Client: The target is an N-acetyltransferase from Gryllotalpicola: MDDSDTTVRDTGSRYLIAIGATDAGFLEYLDQGPRRVFLHTEVSPEFGGRGLAGQLVRAALDDVRAQGKRLVNFCPYVAGFLEKNHEWDELIDRPTPAVLEAVRAYSDR

The starting nanobody, numbered sequentially along its chain, is: QVQLVESGGGLVQVGGSLRLSCVVSGSVSGRGIMGWYRQAPGKRREMVADIVRDEVTDYAGSVKGRFTISRDNAKKTSYLQMNNVKPEDTGVYYCRLIEGGDYWGQGTQVTVSS

Co-folded model of the target and the binder:
């Protein structure tokens, strides 16, 4: 599998990372007002060790910036990533009650 | 595997106080939403309180000023301090963690007696 075939696309609720035609992982989000709220990141085990989760997160964070949105993060992988990578620190907002309500409602579905 | 275990439920007199605890086992970052919910007989489960990072809280209107949620990330524990309890506070109390997934405890019974 050639890493040059790696792509990230936005479905409106997930960023999907693929190698060629094969989906390898995703980052799930919801939007609440000006804030994009990251919820969960998953990369399939057979694609582990290739840096795909890092590539996915970088692409997602760049897209949040490009769209002029703010970030609220609840994804554990992204939390660890942001502790080591400060390029996106200006995007990060604290959660608000409205965001908490949106996440609860989403989780109840 | 993340697991949540509630404790501290029991019988409490109207106007009294009770403190519930929720211990989380498994790998957690401490950045998720910790919450307390309750369910009275014949009613839907309702949100009572949420906390994120020990600093952002939200409460149901019926418990504001009487209940306080807190969190000790070093102990992976959430607390619900229940003061000035009323008969309508009777029910099963569940803790919830939303962090990459949605996790619930088994519940602990609180019964408010007159």
């Amino acid at each position: 599998m050639d890493d040059s075939d790696t792509t990230v696309r936005d479905t409106g609720s997930r960023y999907l990372i693929a190698i060629g035609a094969t989906d390898a992982g995703f980052l799930e989000y919801l939007d609440q007002g000006p804030r994009r709220v990251f919820l969960h990141t998953e990369v399939s085990p057979e694609f582990g060790g290739r840096g795909l989760a890092g590539q996915l997160v970088r692409a997602a964070l760049d897209d949040v910036r490009a769209q002029g949105k703010r970030l609220v993060n609840f994804c554990p992988y992204v939390a660890g990533f942001l502790e080591k990578n400060h390029e996106w620190d200006e995007l990060i907002d604290r959660p608000t009650p409205a965001v908490l309500e949106a996440v609860r409602a989403y989780s109840d579905r | 595997q993340v697991q949540l275990v509630e404790s501290g439920g029991g019988l409490v007199q109207v106007g009294g106080s009770l403190r519930l605890s929720c211990v989380v086992s498994g790998s957690v970052s401490g950045r998720g939403i910790m919450g307390w919910y309750r369910q009275a007989p014949g009613k839907r489960r309702e949100m009572v309180a949420d906390i994120v990072r020990d600093e952002v809280t939200d409460y149901a209107g019926s418990v504001k000023g009487r209940f306080t949620i807190s969190r000790d990330n070093a102990k992976k524990t959430s607390y619900l301090q229940m003061n000035n309890v009323k008969p309508e506070d009777t029910g099963v109390y569940y803790c919830r963690l939303i962090e990459g997934g949605d996790y619930w405890g088994q519940g602990t019974q609180v019964t408010v007696s007159s």

Consultant: Every structure and every effect on binding here is a computed prediction, not a measurement.

Client: The first step is R31K/I33P/R53K in the binder. What do those residues touch, and what happens?

Consultant: In CDR1, R31 forms a salt bridge with target E83, and I33 rests against target F74, L100 and V103. R53 in CDR2 only grazes target P95. The predicted effect is strongly negative, with no reliable binding pose. Proline could distort the backbone and uncover that hydrophobic patch, but the three substitutions are not separated here.

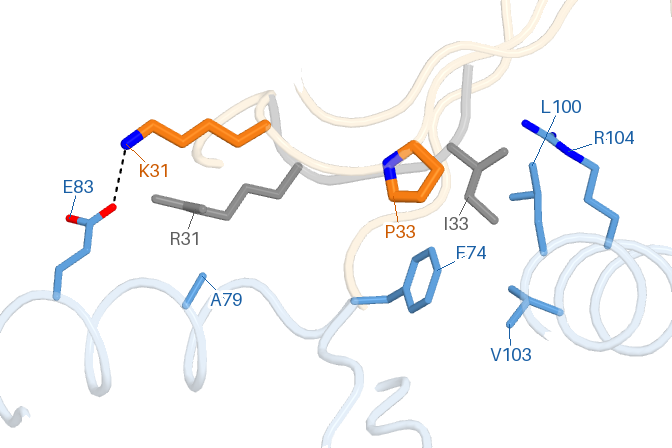
Binder I33P and R31K near target F74, E83, L100 and V103, with old side chains gray, new ones orange and target residues blue. Each close-up shows one of several predicted models, with close polar atoms joined by dashes; the discussion ignores those that don't recur across predictions.

Client: What about R31K alone, at the salt bridge to target E83?

Consultant: It is predicted to be neutral and is not kept. Lysine retains the charge and the bridge, which points to I33P, R53K or their combination in the previous step.

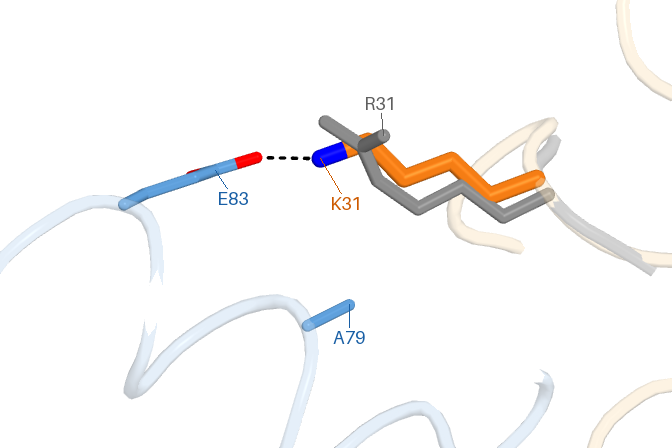
Binder R31K beside target A79 and E83.

Client: And R31K/E99F/D102L?

Consultant: R31 pairs with target E83. In CDR3, E99 leans on target P76, and D102 sits near the like charge of target D108. The variant is a far poorer predicted binder and finds no dependable pose. Since R31K is tolerated alone, the CDR3 pair is the likelier cause, though there are no contacts to show why.

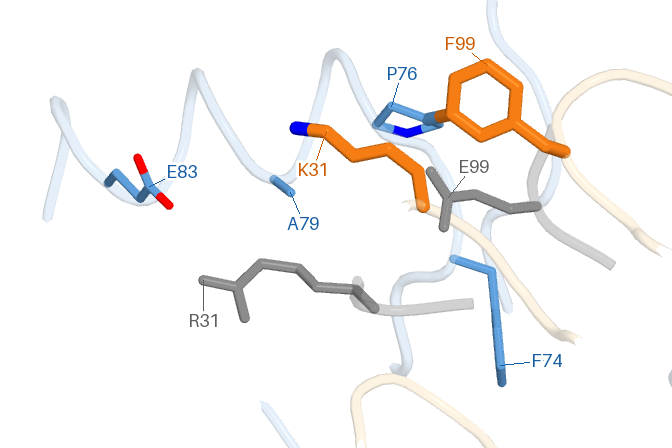
Binder E99F and R31K with target F74, P76, A79 and E83.

Client: R53D/D102N changes the residue grazing target P95 and the acid near target D108. How does it fare?

Consultant: The predicted effect is positive, making this the best design so far. D53 forms a salt bridge with target R94, while N102 lies against target S107 and hydrogen-bonds to its backbone. Binder V52 loses contact with target L100. Both substitutions plausibly ease charge repulsion, so neither gets sole credit.

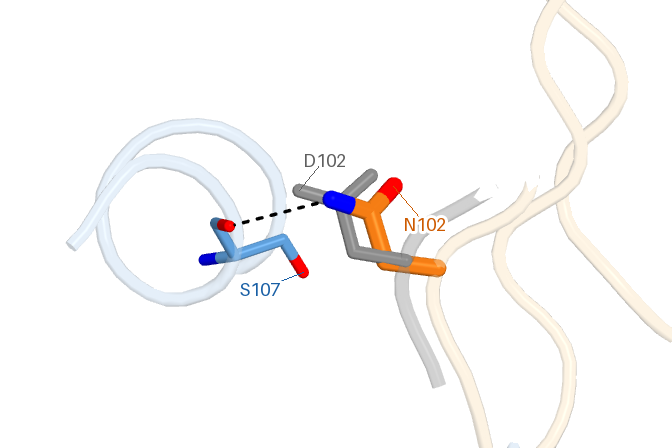
Binder D102N next to target S107.

Client: From there, what does V56Q/G100S/N102L do?

Consultant: V56 in CDR2 contacts target P95, G100 in CDR3 brushes target L39 and H40, and N102 bonds to target S107. The set is predicted to be deleterious and is dropped. The binder docks differently: Q56 has no lasting contact, S100 skims target N73, F74 and A79, and L102 meets target V103 and Y106, with a backbone hydrogen bond to F74. These new contacts apparently do not make up for the old arrangement.

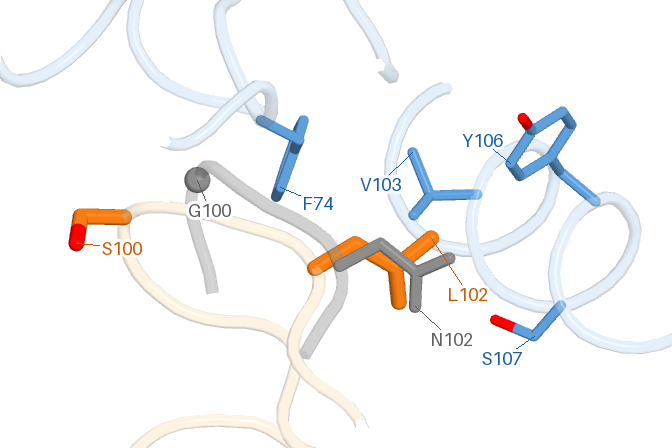
Binder N102L and G100S near target F74, V103, Y106 and S107, with the old binder laid onto the new pose.

Client: Binder I98, in CDR3, sits against target V103 and S107. What about I98M?

Consultant: Predicted binding is about the same, so isoleucine stays. M98 contacts target R104 and S107, and binder D58 picks up target L100. The site seems to accept another nonpolar side chain of similar size.

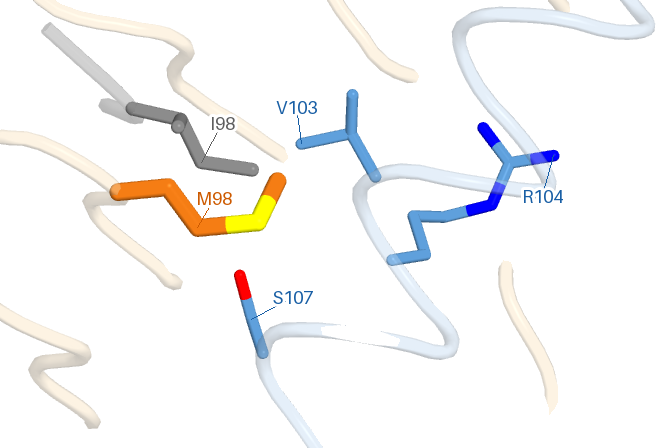
Binder I98M among target V103, R104 and S107.

Client: D53E/I98L alters the bridge to target R94 and that same contact with V103 and S107. What follows?

Consultant: A much poorer predicted binder, which is set aside. E53 holds no steady contact, and L98 only skims V103 and S107. Glutamate's extra carbon may misplace the charge, but two contacts fade together, so the cause is uncertain.

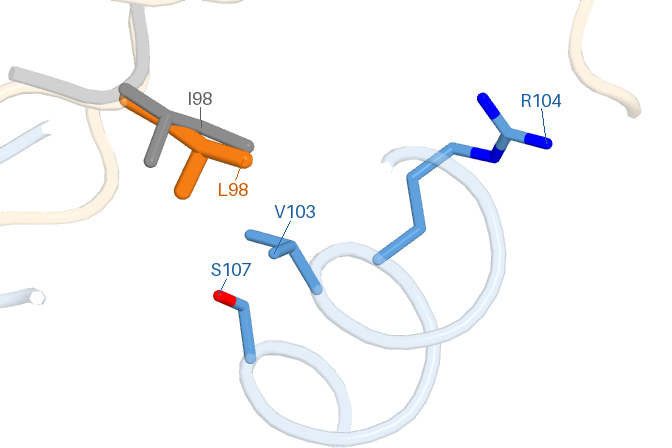
Binder I98L with target V103, R104 and S107.

Client: How about I33K/V56S?

Consultant: I33 covers target F74, L100 and V103, and V56 touches target P95. The predicted effect is severely negative, and no credible pose emerges. Burying lysine's charge in a hydrophobic patch is probably costly, although shrinking V56 may contribute.

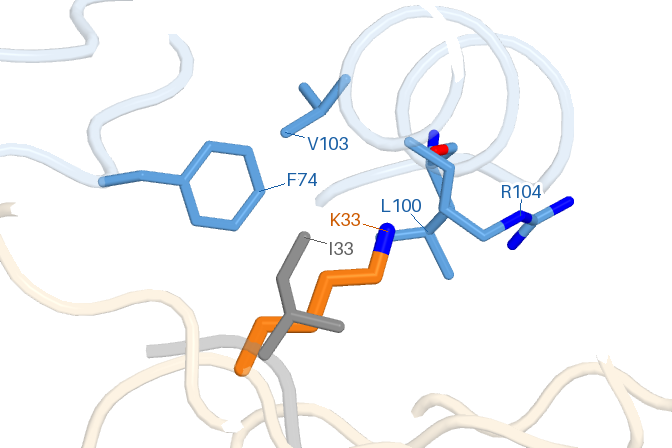
Binder I33K against target F74, L100, V103 and R104, with the variant laid onto the earlier design's pose.

Client: What comes of D54E/N102S?

Consultant: D54 in CDR2 has no stable partner, and N102 hydrogen-bonds to the backbone of target S107. The pair is predicted to be beneficial and becomes the best design so far. E54 still has no stable partner, and S102 merely brushes S107, so the contacts do not explain the gain.

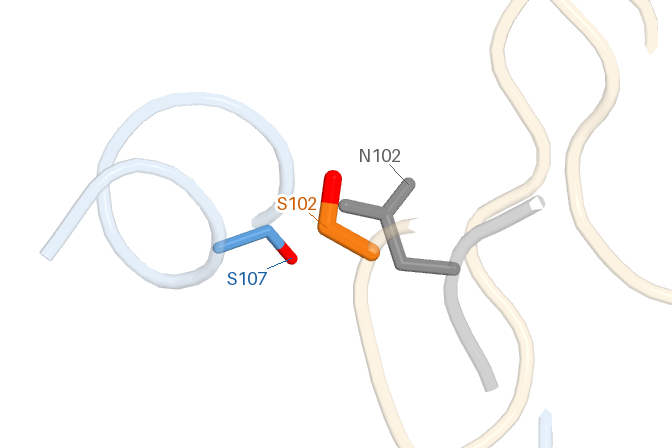
Binder N102S beside target S107.

Client: On that design, what does R31E/I98L/E99Y give?

Consultant: R31 by now has no steady contact, I98 lies against target V103, R104 and S107, and E99 touches target P76. The result is a better predicted binder, and all three are carried forward. Y99 spreads across target F74, C75 and P76, L98 keeps V103 and R104, and E31 stays unengaged. Binder I33 gains target L100, while V56 moves from target P95 to T96 and P97. The ring's broader coverage is a plausible reason, though not isolated here. Leucine at 98 is evidently acceptable in this setting.

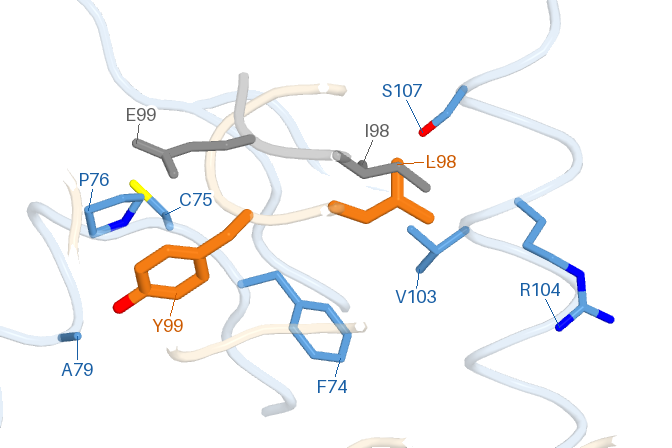
Binder I98L and E99Y with target F74, C75, P76, V103, R104 and S107.

Client: Now Y99E/G100H?

Consultant: Y99 covers target F74, C75 and P76, and the backbone of G100 hydrogen-bonds to target H40 and F74. The pair is predicted to be strongly deleterious and is discarded. E99 hardly reaches P76, and H100 rests on H40 without those bonds. Binder S29 and E31 gain target P76 and A79, and V56 slips back to P95. Losing both ring packing and backbone bonds likely outweighs these additions.

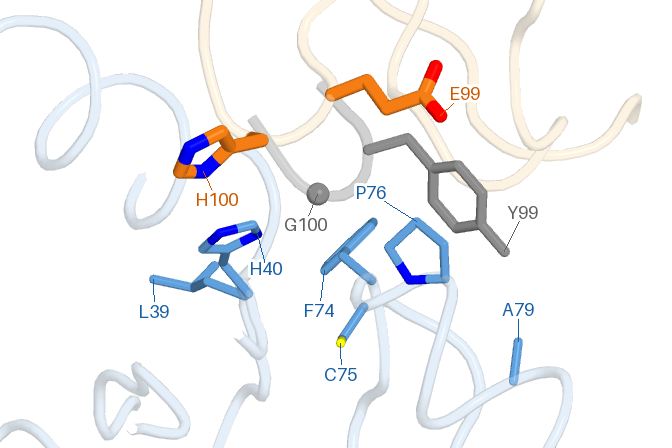
Binder G100H and Y99E near target L39, H40, F74, C75 and P76.

Client: Binder L98 contacts target V103 and R104. What if it changes alone, as L98D?

Consultant: The predicted effect is negative, so leucine remains. D98 still touches V103 and hydrogen-bonds to target S107, as binder R96 and S102 now do, but it loses R104. Those bonds may not repay the cost of taking a charge out of water at a site that accepts isoleucine, methionine and leucine.

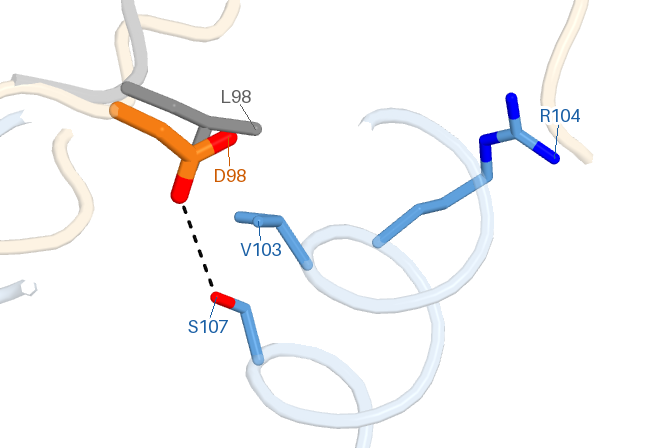
Binder L98D among target V103, R104 and S107.

Client: And G100L, where the backbone bonds to target H40 and F74?

Consultant: That is a far poorer predicted binder, with no trustworthy pose. Glycine probably allows a close approach or a backbone shape that side chains disrupt, which also fits the variants carrying serine and histidine here.

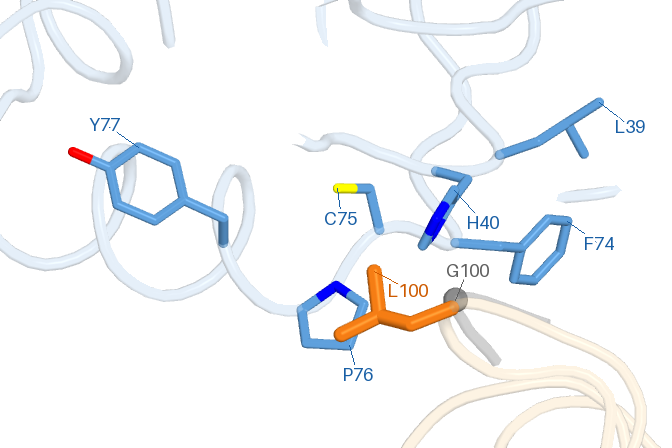
Binder G100L near target L39, H40, F74 and Y77, with the variant laid onto the earlier design's pose.

Client: Binder D58, in CDR2, has a salt bridge to target R104. What does D58A do?

Consultant: It is predicted to be beneficial, giving a new best design so far. A58 only grazes target L100 and R104. Binder D50 gains target L100, D53 gains P95, and L98 trades V103 for S107, while V56 loses T96. Since D50 also pairs with R104, the second acid may be dispensable, and removing it may let neighbors settle closer.

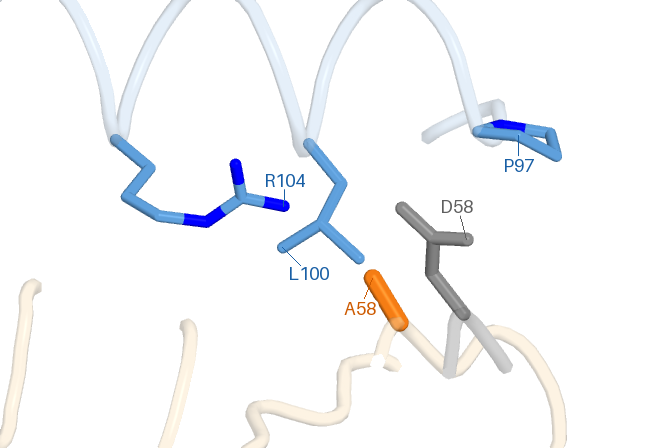
Binder D58A near target P97, L100 and R104.

Client: What happens with V28L/G32T/V56W?

Consultant: In CDR1, V28 has no regular contact and G32 lightly touches target F74, while V56 sits on target P97. The predicted effect is sharply negative, leaving no convincing pose, and the set is dropped. All three add bulk, so crowding is plausible, but I cannot single one out.

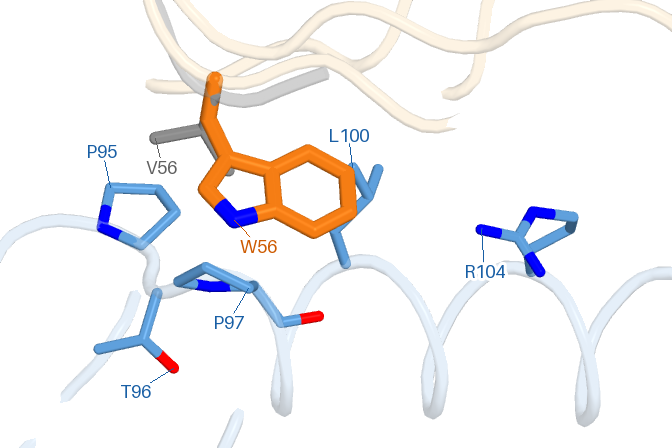
Binder V56W near target P95, T96 and P97, with the variant laid onto the earlier design's pose.

Client: Y99V replaces the ring lying over target F74, C75 and P76. What is the result?

Consultant: A poorer predicted binder, so tyrosine stays. V99 reaches only P76. Binder S29 gains target P76 and L98 regains V103, but R96 loses its hydrogen bond to the backbone of target S107. Valine seems too small to cover this surface.

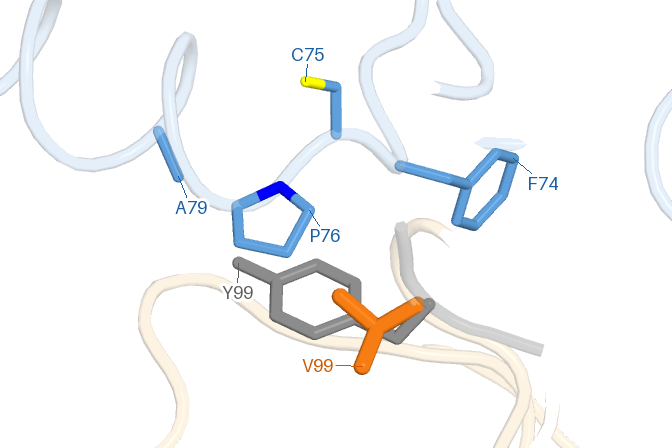
Binder Y99V with target F74, C75, P76 and A79.

Client: And D53H/Y99E?

Consultant: D53 bridges to target R94 and touches P95, and Y99 spans target F74 through P76. Together the substitutions are predicted to be highly deleterious, with no reliable pose, and are not kept. Removing the acid and the ring probably undermines two anchors at once.

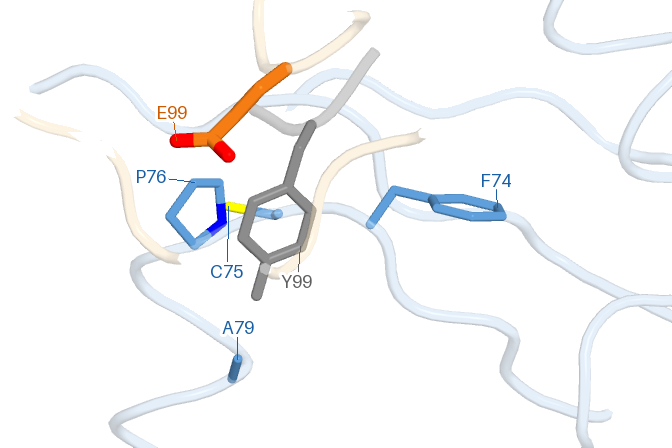
Binder Y99E beside target F74, C75, P76 and A79.

Client: What about G32F/L98M, where G32 brushes target F74 and L98 rests on target S107?

Consultant: The predicted effect is negative. F32 still only brushes F74, and M98 keeps S107. Binder S29 gains a hydrogen bond to target E83, and E31 meets target F74 and P95, but V52 and Y99 lose F74 and D53 loses P95. Methionine at 98 is neutral in an earlier design, so I suspect the new ring displaces its neighbors, though this is not isolated.

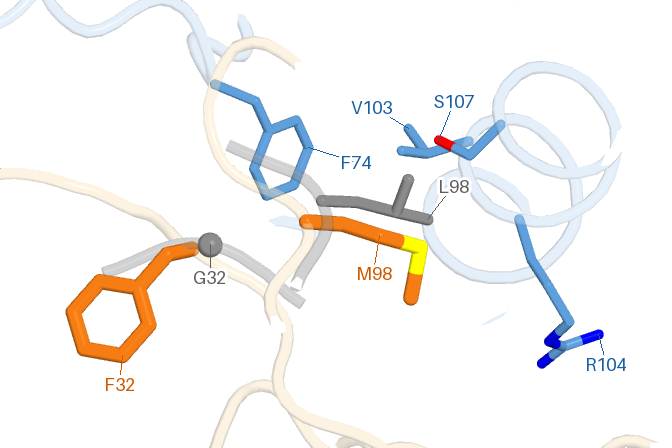
Binder L98M and G32F with target F74, V103, R104 and S107.

Client: Which design is best overall?

Consultant: The one carrying R31E/R53D/D54E/D58A/I98L/E99Y/D102S. It is a far better predicted binder than the start, with a confidently modelled interface: QVQLVESGGGLVQVGGSLRLSCVVSGSVSGEGIMGWYRQAPGKRREMVADIVDEEVTAYAGSVKGRFTISRDNAKKTSYLQMNNVKPEDTGVYYCRLLYGGSYWGQGTQVTVSS

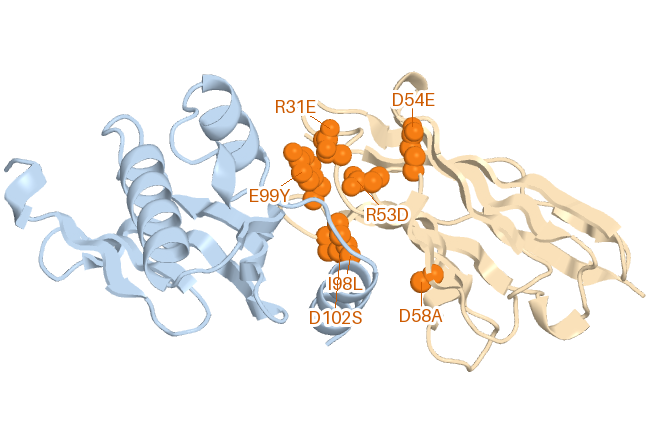
The whole final complex, with the target pale blue, the binder pale orange and side chains that differ from the start as orange spheres.

Client: What does this target want from a binder?

Consultant: The predictions favor nonpolar cover around target F74. Binder I33 meets F74, L100 and V103, V52 meets F74 and P95, and Y99 spans F74 through P76. Nearby, V56 rests on target P97, and a medium-sized nonpolar residue at binder 98 lies against target S107. Glycine suits binder 100, whose backbone bonds to target L39, H40 and F74.

Around that center they favor complementary charges: binder D53 with target R94, D50 with R104, and R96 with D108. In the framework, binder Y37 hydrogen-bonds to D108 and M47 lies against R104. Small uncharged residues suit binder 58 and 102.

They disfavor leucine at binder 100, aspartate at 98 and shrinking Y99 to valine. On weaker evidence, from combined substitutions, they also argue against proline or lysine at 33, added bulk at 32 and replacing D53.